# Fitting a helical minibinder to GroES

This site on the co-chaperonin GroES posed a problem of mixed chemistry. Valines and leucines lay among acidic side chains and loops with exposed backbone, so a binder had to cover nonpolar surface without stranding polar groups.

The target sequence: MTTTSSKVAIKPLEDRIVVQPLDAEQTTASGLVIPDTAKEKPQEGVVLAVGPGRFEDGNRLPLDVSVGDVVLYSKYGGTEVKYNGEEYLVLSARDVLAIVEK

The starting 91-residue minibinder: SKKEKIKRIFIRIAEIQEKILKKLLKKALKKKKKDEKLIKALRRMIRGVKVFKRLVNDLDDDPAQFERIYNLFLRLMRRFIRIVAAVEKNQ

Predicted structure:
């Protein structure tokens, strides 16, 4: 049986990136987010694909993020996408807080 | 070559992690009272390990990309240790 590599089937547009989340989501047993949450933690994910960058004033403005980077992003940032049984997260550049170096 | 040996080591470790995670996922799915948060965490971890393997297989001579892959490896190892410990505590 031949095992094939997974490919990213989604190409992000403009300033978007496709991220594989590495953290588990936190919710109460009822699924309700507790209103007094002083513990909003940013999430980490690995970059799978990088869009071409925002087109502005006749120029393409490329992103500073590369495939393989681990990024911090807002817990509520981006759009979750399920495609062909795979779970991805699509973020815009503004949802990315930092590249994690360590 | 040393680079080829390092890539094979990374792949071997990732394959071991993936096998362990899949076994844990299979056990979690068989329980009558399913822990949906654990199942999601295991699936995400398996996905992360698969992504790592793909990035290692695509690795070229770019030192910056090697650094990214090494940083990802360390972060995945820490997460792997934590999730295995969490599963054992819930037994």
């Amino acid at each position: 049986m031949t095992t094939t590599s997974s490919k990213v089937a989604i190409k992000p547009l403009e300033d978007r990136i496709v991220v594989q989340p590495l953290d588990a989501e936190q919710t109460t047993a009822s699924g309700l987010v507790i209103p007094d949450t002083a513990k909003e933690k940013p999430q980490e994910g690995v970059v799978l694909a990088v869009g071409p960058g925002r087109f502005e004033d006749g120029n393409r403005l490329p992103l500073d993020v590369s495939v393989g980077d681990v990024v911090l992003y807002s817990k509520y940032g981006g759009t979750e996408v399920k495609y062909n049984g795979e779970e991805y997260l699509v973020l815009s550049a503004r949802d990315v807080l930092a590249i994690v170096e360590k | 070559s040393k680079k080829e040996k390092i890539k094979r080591i990374f792949i071997r470790i990732a394959e071991i992690q993936e096998k362990i995670l899949k076994k844990l996922l299979k056990k979690a799915l068989k329980k009558k009272k399913k822990d949906e948060k654990l199942i999601k965490a295991l699936r995400r971890m398996i996905r992360g390990v698969k992504v790592f393997k793909r990035l290692v297989n695509d690795l070229d001579d770019d030192p910056a990309q090697f650094e990214r892959i090494y940083n990802l490896f360390l972060r995945l190892m820490r997460r792997f240790i934590r999730i295995v410990a969490a599963v054992e505590k819930n037994q």

All structures came from modelling, and the effects on binding were predicted from them, not measured. The binder faced GroES with helices 2 and 3, and every mutation was made in the binder.

## Trial 1: G48N

Gly48, in helix 2, only grazed target Gln20 and Leu22. The predicted effect of asparagine was large and positive. Asn48 rested against target Leu22 and hydrogen-bonded to its backbone, while binder Arg44 shifted its backbone hydrogen bond from target Asp23 to Pro21. The amide probably filled a gap and gave the loop a polar partner. G48N was carried forward.

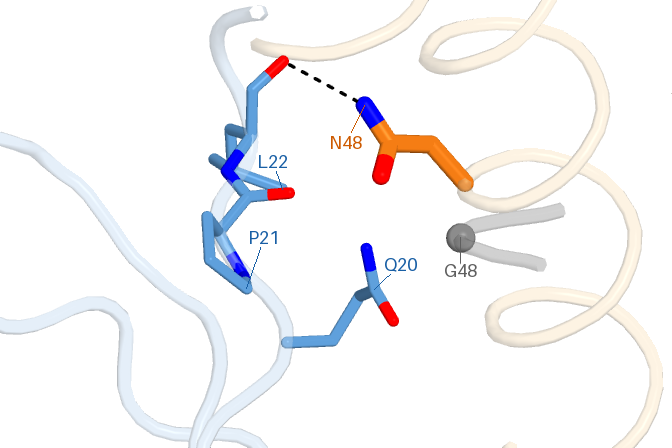
G48N beside target Gln20, Pro21 and Leu22, with the old side chain gray, the new one orange and target residues blue. Throughout, dashed lines are the polar contacts of just the one model drawn; the text counts only contacts that most of the models share.

## Trial 2: K40R

Lys40, in helix 2, hydrogen-bonded to target Thr27. Arginine performed about equally in silico and was not kept. It retained that bond and added one to the backbone of target Glu25, perhaps too exposed to water to matter.

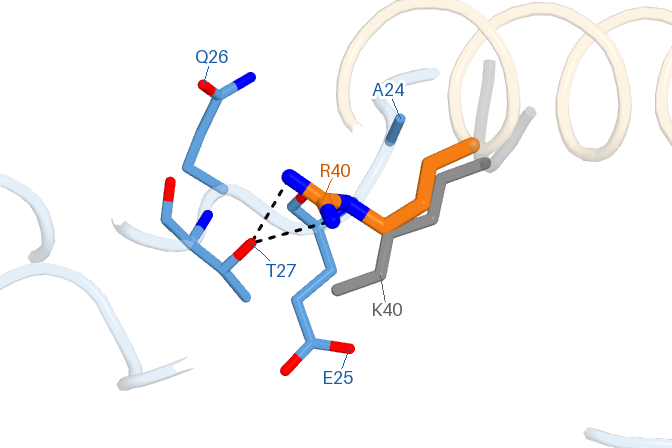
K40R near target Glu25 and Thr27.

## Trial 3: N48A, L55P, D58H, R75Q

In helix 2, Asn48 held target Leu22, Leu55 skimmed target Val46, Val67 and Gly68, and Asp58 touched target Ser6. Arg75, in helix 3, paired with target Glu44 and covered Val70 and Val100.

The variant greatly underperformed the best design so far in silico and was dropped, with no reliable placement on GroES. Losing the amide and putting proline in a helix were both plausible causes, but neither was isolated.

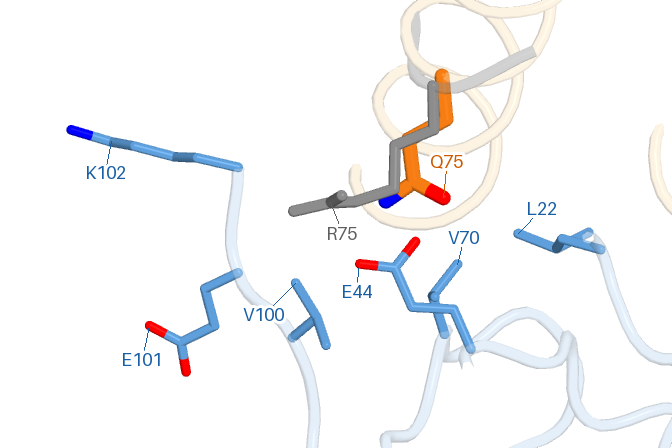
R75Q overlaid on the earlier pose, near target Glu44, Val70 and Val100.

## Trial 4: K40L, R44N, L55F, D58N

Along helix 2, Lys40 bonded to target Thr27, Arg44 lay along target Pro21 through Ala24, Leu55 brushed the patch around target Val46, and Asp58 met target Ser6. This variant was expected to be a far weaker binder and was discarded. Its position was uncertain, though asparagine may have been too short to replace Arg44 along the loop.

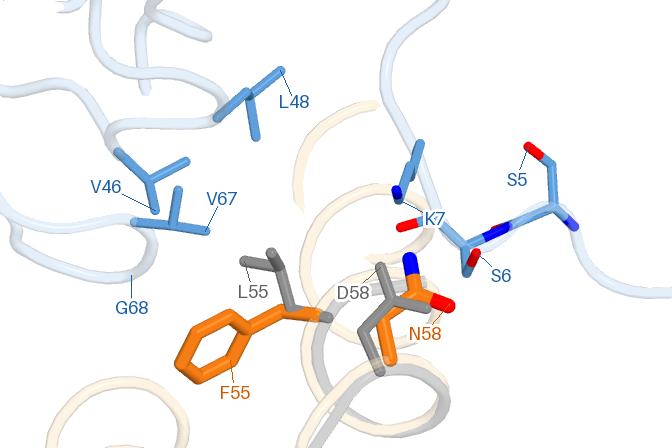
D58N and L55F overlaid on the earlier pose, near target Ser6, Val46 and Val67.

## Trial 5: K40R, R44K, R78P, R79E

Binder Lys40 and Arg44 contacted the target stretch from Pro21 to Thr27. In helix 3, Arg78 grazed target Lys102, and Arg79 formed salt bridges with target Asp23 and Glu44.

The predicted effect was strongly negative, no dependable complex emerged, and the set was rejected. K40R alone had been neutral, so suspicion fell on the others: glutamate could repel the acidic pair, proline could distort helix 3, and lysine lacked arginine's broad bonding group.

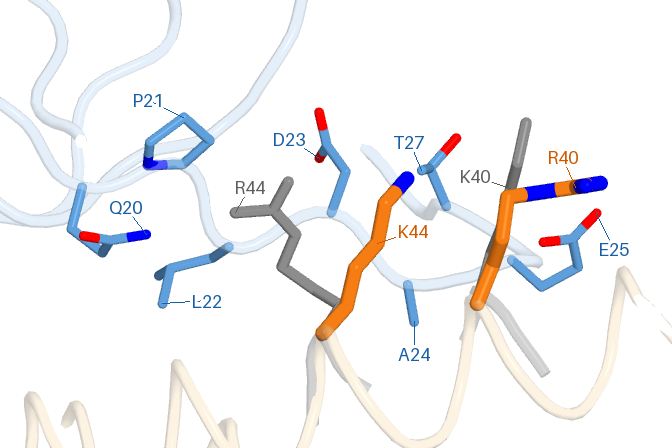
R44K and K40R near target Pro21, Asp23 and Thr27.

## Trial 6: R78E

Binder Arg78 had only slight contact with target Lys102. Reversing its charge left predicted binding essentially unchanged, and arginine stayed. Glu78 found no lasting partner, suggesting a peripheral position. Elsewhere, binder Asn48 gained a hydrogen bond to target Gln20, and binder Arg44 lost its bond to target Pro21.

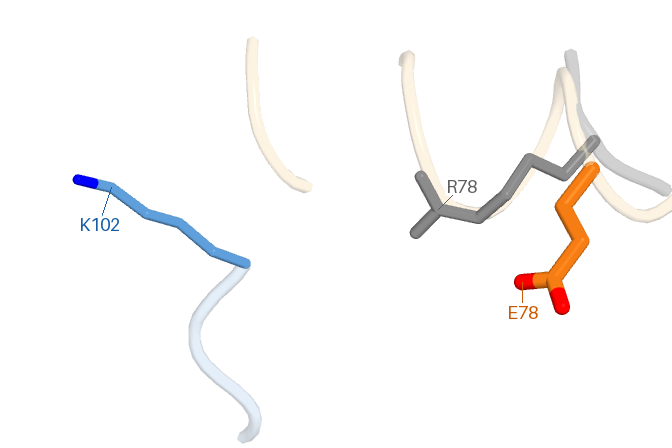
R78E beside target Lys102.

## Trial 7: D58N, I69V, N71H, R78Y

Binder Asp58 touched target Ser6. In helix 3, Ile69 had no regular partner, while Asn71 and Arg78 brushed target Lys102. The combination underperformed in silico and was set aside.

His71 lay against target Val100 through Lys102 and bonded to the Glu101 backbone. Binder Asn58 scarcely reached the target, and Val69 and Tyr78 made no lasting contact with it. These contacts did not explain the decline.

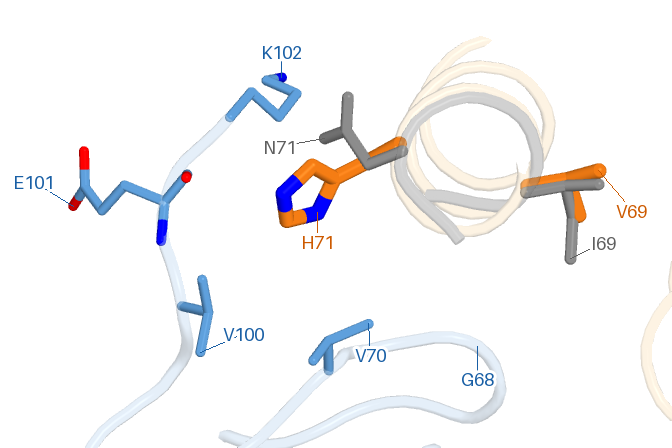
N71H and I69V near target Gly68, Val100 and Glu101.

## Trial 8: K26R

Lys26, in helix 1, had no stable contact with GroES. The predicted effect was neutral, and lysine remained. Arg26 also stayed off the target, as suited a conservative change outside the interface, although the salt bridge to target Glu86 passed from binder Arg54 to Arg47.

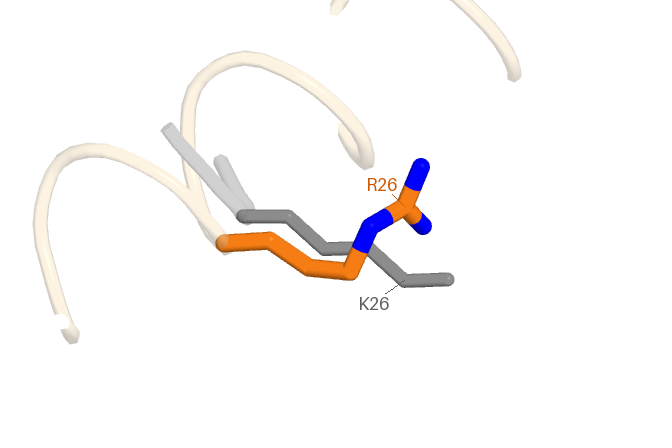
K26R, with no target residue near enough to draw.

## Trial 9: K3H, R54D, L59Q, R75H

Binder Lys3, in helix 1, and Leu59, in a loop, lacked regular target partners. Arg54, in helix 2, paired with target Glu86, and binder Arg75 with target Glu44. The variant underperformed severely in silico and was not retained. Without a trustworthy docked structure, the removal of salt bridges could not be separated from possible effects on the binder's own fold.

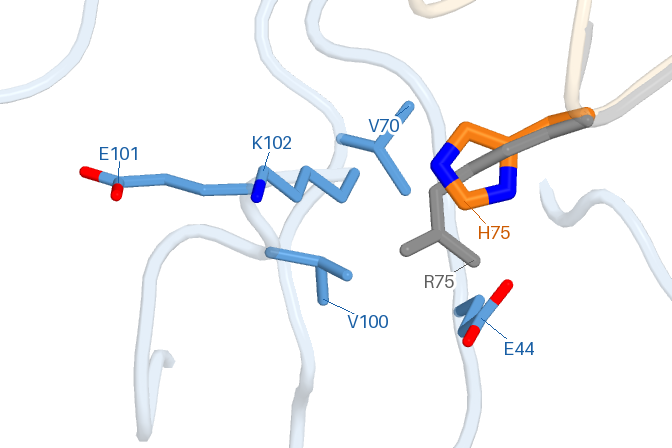
R75H overlaid on the earlier pose, near target Glu44, Val70 and Val100.

## Trial 10: K2R, R54N, D58E, K89A

Lys2 and Lys89, near the binder's ends, did not engage GroES. Binder Arg54 paired with target Glu86, and Asp58 met target Ser6. Expected binding was about the same, so nothing was adopted. Asn54 settled against target Ser5 and Ser6, while Glu58 grazed target Ser5 and Lys7. The Arg54 salt bridge thus appeared dispensable.

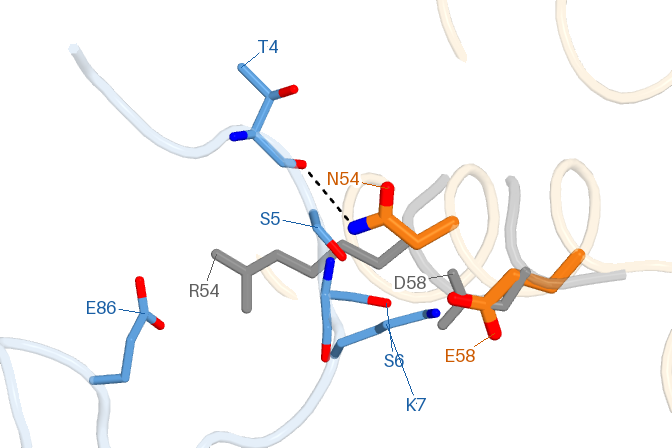
D58E and R54N near target Ser5, Ser6, Lys7 and Glu86.

## Trial 11: D58E

Binder Asp58, resting on target Ser6, was now lengthened alone. In silico, the variant roughly matched the best design so far and did not replace it. Glu58 leaned on target Lys7 instead, apparently trading one edge contact for another.

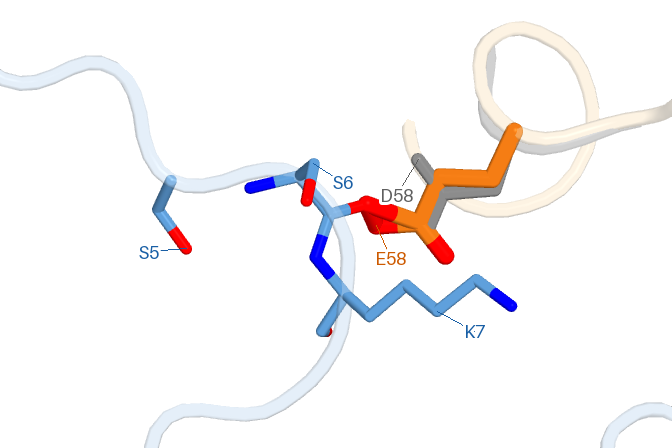
D58E beside target Ser5, Ser6 and Lys7.

## Trial 12: K37S, R47N, L76W, R79Y

In helix 2, Lys37 brushed target Gln26, and Arg47 hydrogen-bonded to target Gln20 and the Glu87 backbone. In helix 3, Leu76 skimmed target Leu22, and Arg79 bridged target Asp23 and Glu44.

A much weaker binder was predicted, with no well-defined placement, and the mutations were dropped. Removing two arginines from acidic surroundings may have been costly, as may crowding by tryptophan.

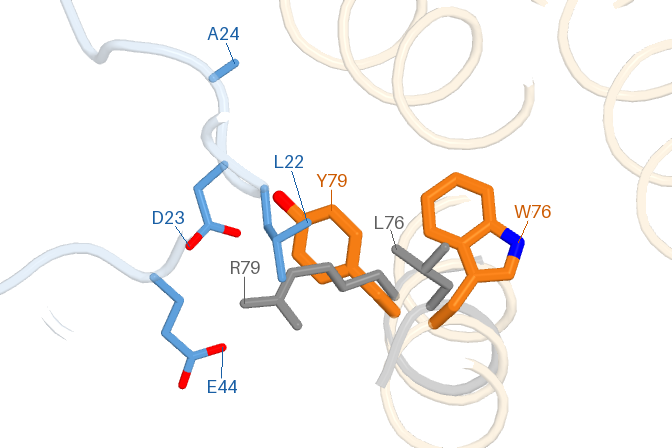
R79Y and L76W overlaid on the earlier pose, near target Leu22, Asp23 and Glu44.

## Trial 13: K33E, R54D, L74K, R75H

Binder Lys33, in a loop, and Leu74, in helix 3, had no lasting target contacts. Arg54 paired with target Glu86, while Arg75 paired with target Glu44 and covered Val70 and Val100. This variant outperformed the best design so far in silico, and all four mutations were carried forward.

Asp54 lay against target Lys7, a plausible charge match, and His75 still covered both valines without the salt bridge. Glu33 and Lys74 stayed off the target. Binder Arg47 took over target Glu86, and Asn48 added hydrogen bonds to target Gln20 and the Pro21 backbone.

No single mutation could be credited. Since trial 9 also contained R54D and R75H, either K3H or L59Q had probably hurt there, or K33E or L74K compensated here.

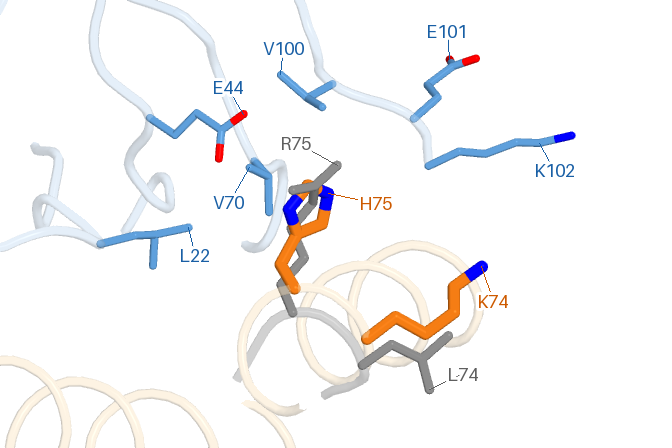
R75H and L74K near target Glu44, Val70 and Val100.

## Trial 14: E36A, R47H, Q65V, H75M

In helix 2, Glu36 had no regular partner, and Arg47 engaged target Gln20 and Glu86. In helix 3, Gln65 bonded to the backbone of target Val67, and His75 covered target Val70 and Val100.

The predicted effect was large and negative, leaving no credible complex, and the set was discarded. Histidine probably could not sustain the Arg47 salt bridge, and valine's side chain could not hydrogen-bond, but individual costs were unresolved.

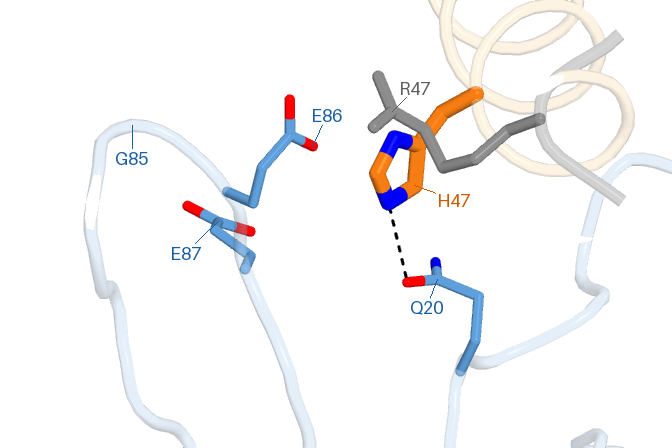
R47H near target Gln20, Glu86 and Glu87.

## Trial 15: L72D

Leu72, in helix 3, sat on target Val46 and Val70. With aspartate, the design was expected to be a far weaker binder, so leucine stayed. Although no reliable structure resulted, this lone mutation suggested a clear reason: it replaced hydrophobic packing with a charge that the valines could not stabilize.

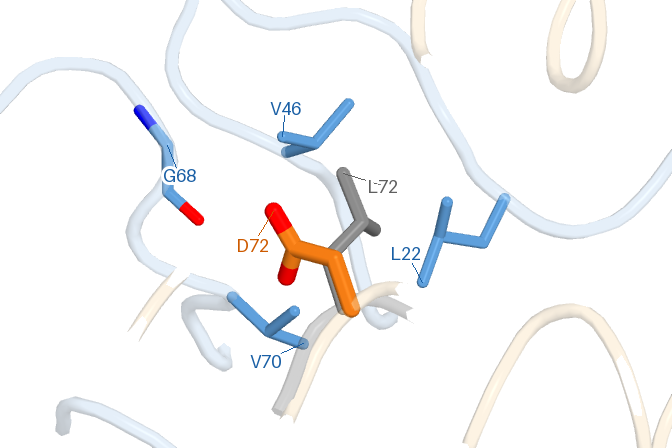
L72D overlaid on the earlier pose, near target Val46 and Val70.

## Trial 16: K40R

Binder Lys40 now only brushed target Ala24, Glu25 and Thr27. Arginine again had a negligible predicted effect and was not adopted. It hydrogen-bonded to target Thr27 and the Glu25 backbone, but restraining a flexible loop may have offset the benefit.

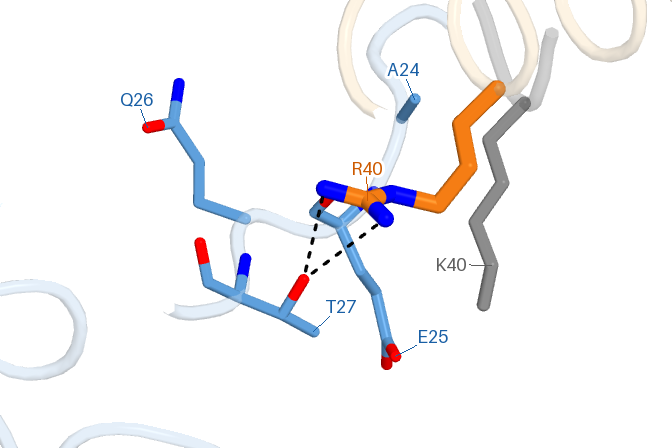
K40R beside target Ala24, Glu25 and Thr27.

## Trial 17: E36L, I69Y, L72N, R79Y

Binder Glu36 lacked a target partner, and Ile69 grazed target Gly68. Leu72 covered target Val46 and Val70, while Arg79 bridged target Asp23 and Glu44. In silico the variant underperformed by a wide margin, could not be placed with confidence, and was rejected. A polar residue at position 72 echoed trial 15, and losing Arg79 echoed trials 5 and 12, so either might have contributed.

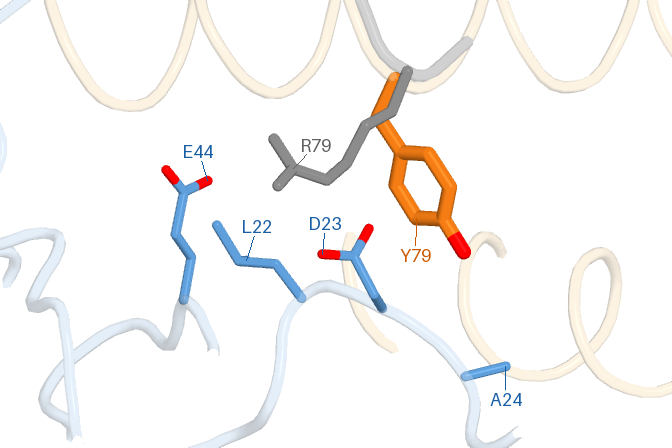
R79Y overlaid on the earlier pose, near target Leu22, Asp23 and Glu44.

## Trial 18: K37E

Lys37, in helix 2, just reached target Thr27. Predicted binding hardly moved, and the mutation was not kept. Glu37 only skimmed target Glu25 and Thr27, probably too loosely for its charge to matter.

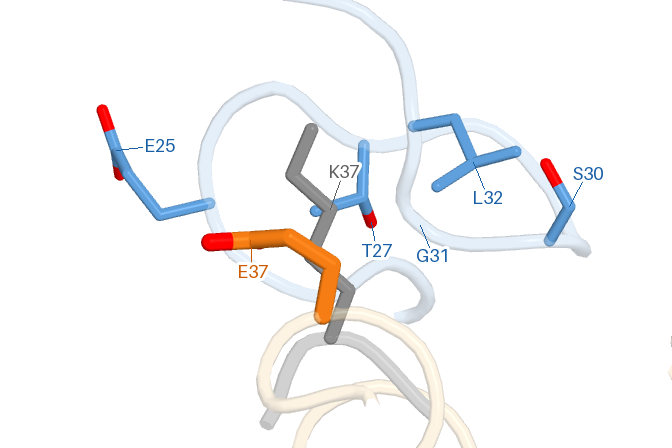
K37E near target Glu25 and Thr27.

## The final design and the target's preferences

The overall best design came from trial 13 and carried K33E, G48N, R54D, L74K and R75H. It was expected to be a far stronger binder than the start, and its interface was modelled with confidence.

Its sequence: SKKEKIKRIFIRIAEIQEKILKKLLKKALKKKEKDEKLIKALRRMIRNVKVFKDLVNDLDDDPAQFERIYNLFKHLMRRFIRIVAAVEKNQ

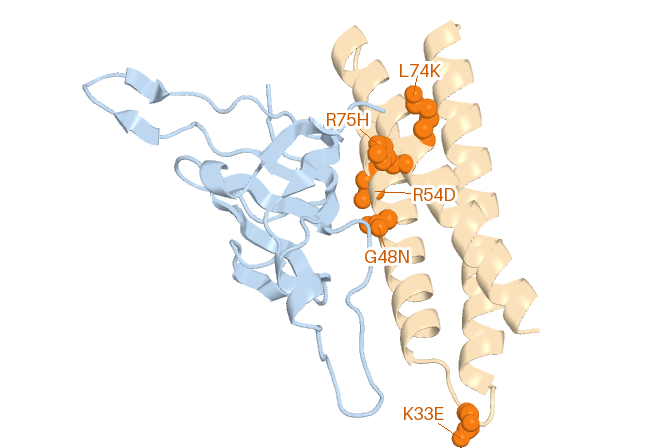
The final complex, with GroES pale blue, the binder pale orange and side chains that differ from the start as orange spheres.

The predictions most clearly favored two binder features: an amide at position 48 to bond with the target backbone around Leu22, and a hydrophobic side chain at 72 to cover target Val46 and Val70. Evidence from combined mutations also favored arginines at binder positions 44, along target Pro21 through Ala24; 47, beside target Gln20 and Glu86; and 79, between target Asp23 and Glu44. Binder Gln65 and Arg68 supplied polar contacts to target Ser66 through Asp69, though neither was tested alone. Position 75 accommodated arginine or histidine over target Val70 and Val100.

Changes at peripheral binder positions 37, 40, 58 and 78 offered little. The predictions disfavored an acidic residue against the target's Val46 and Val70 and, less certainly, prolines in the contacting helices or loss of the binder's arginines at 44, 47 and 79.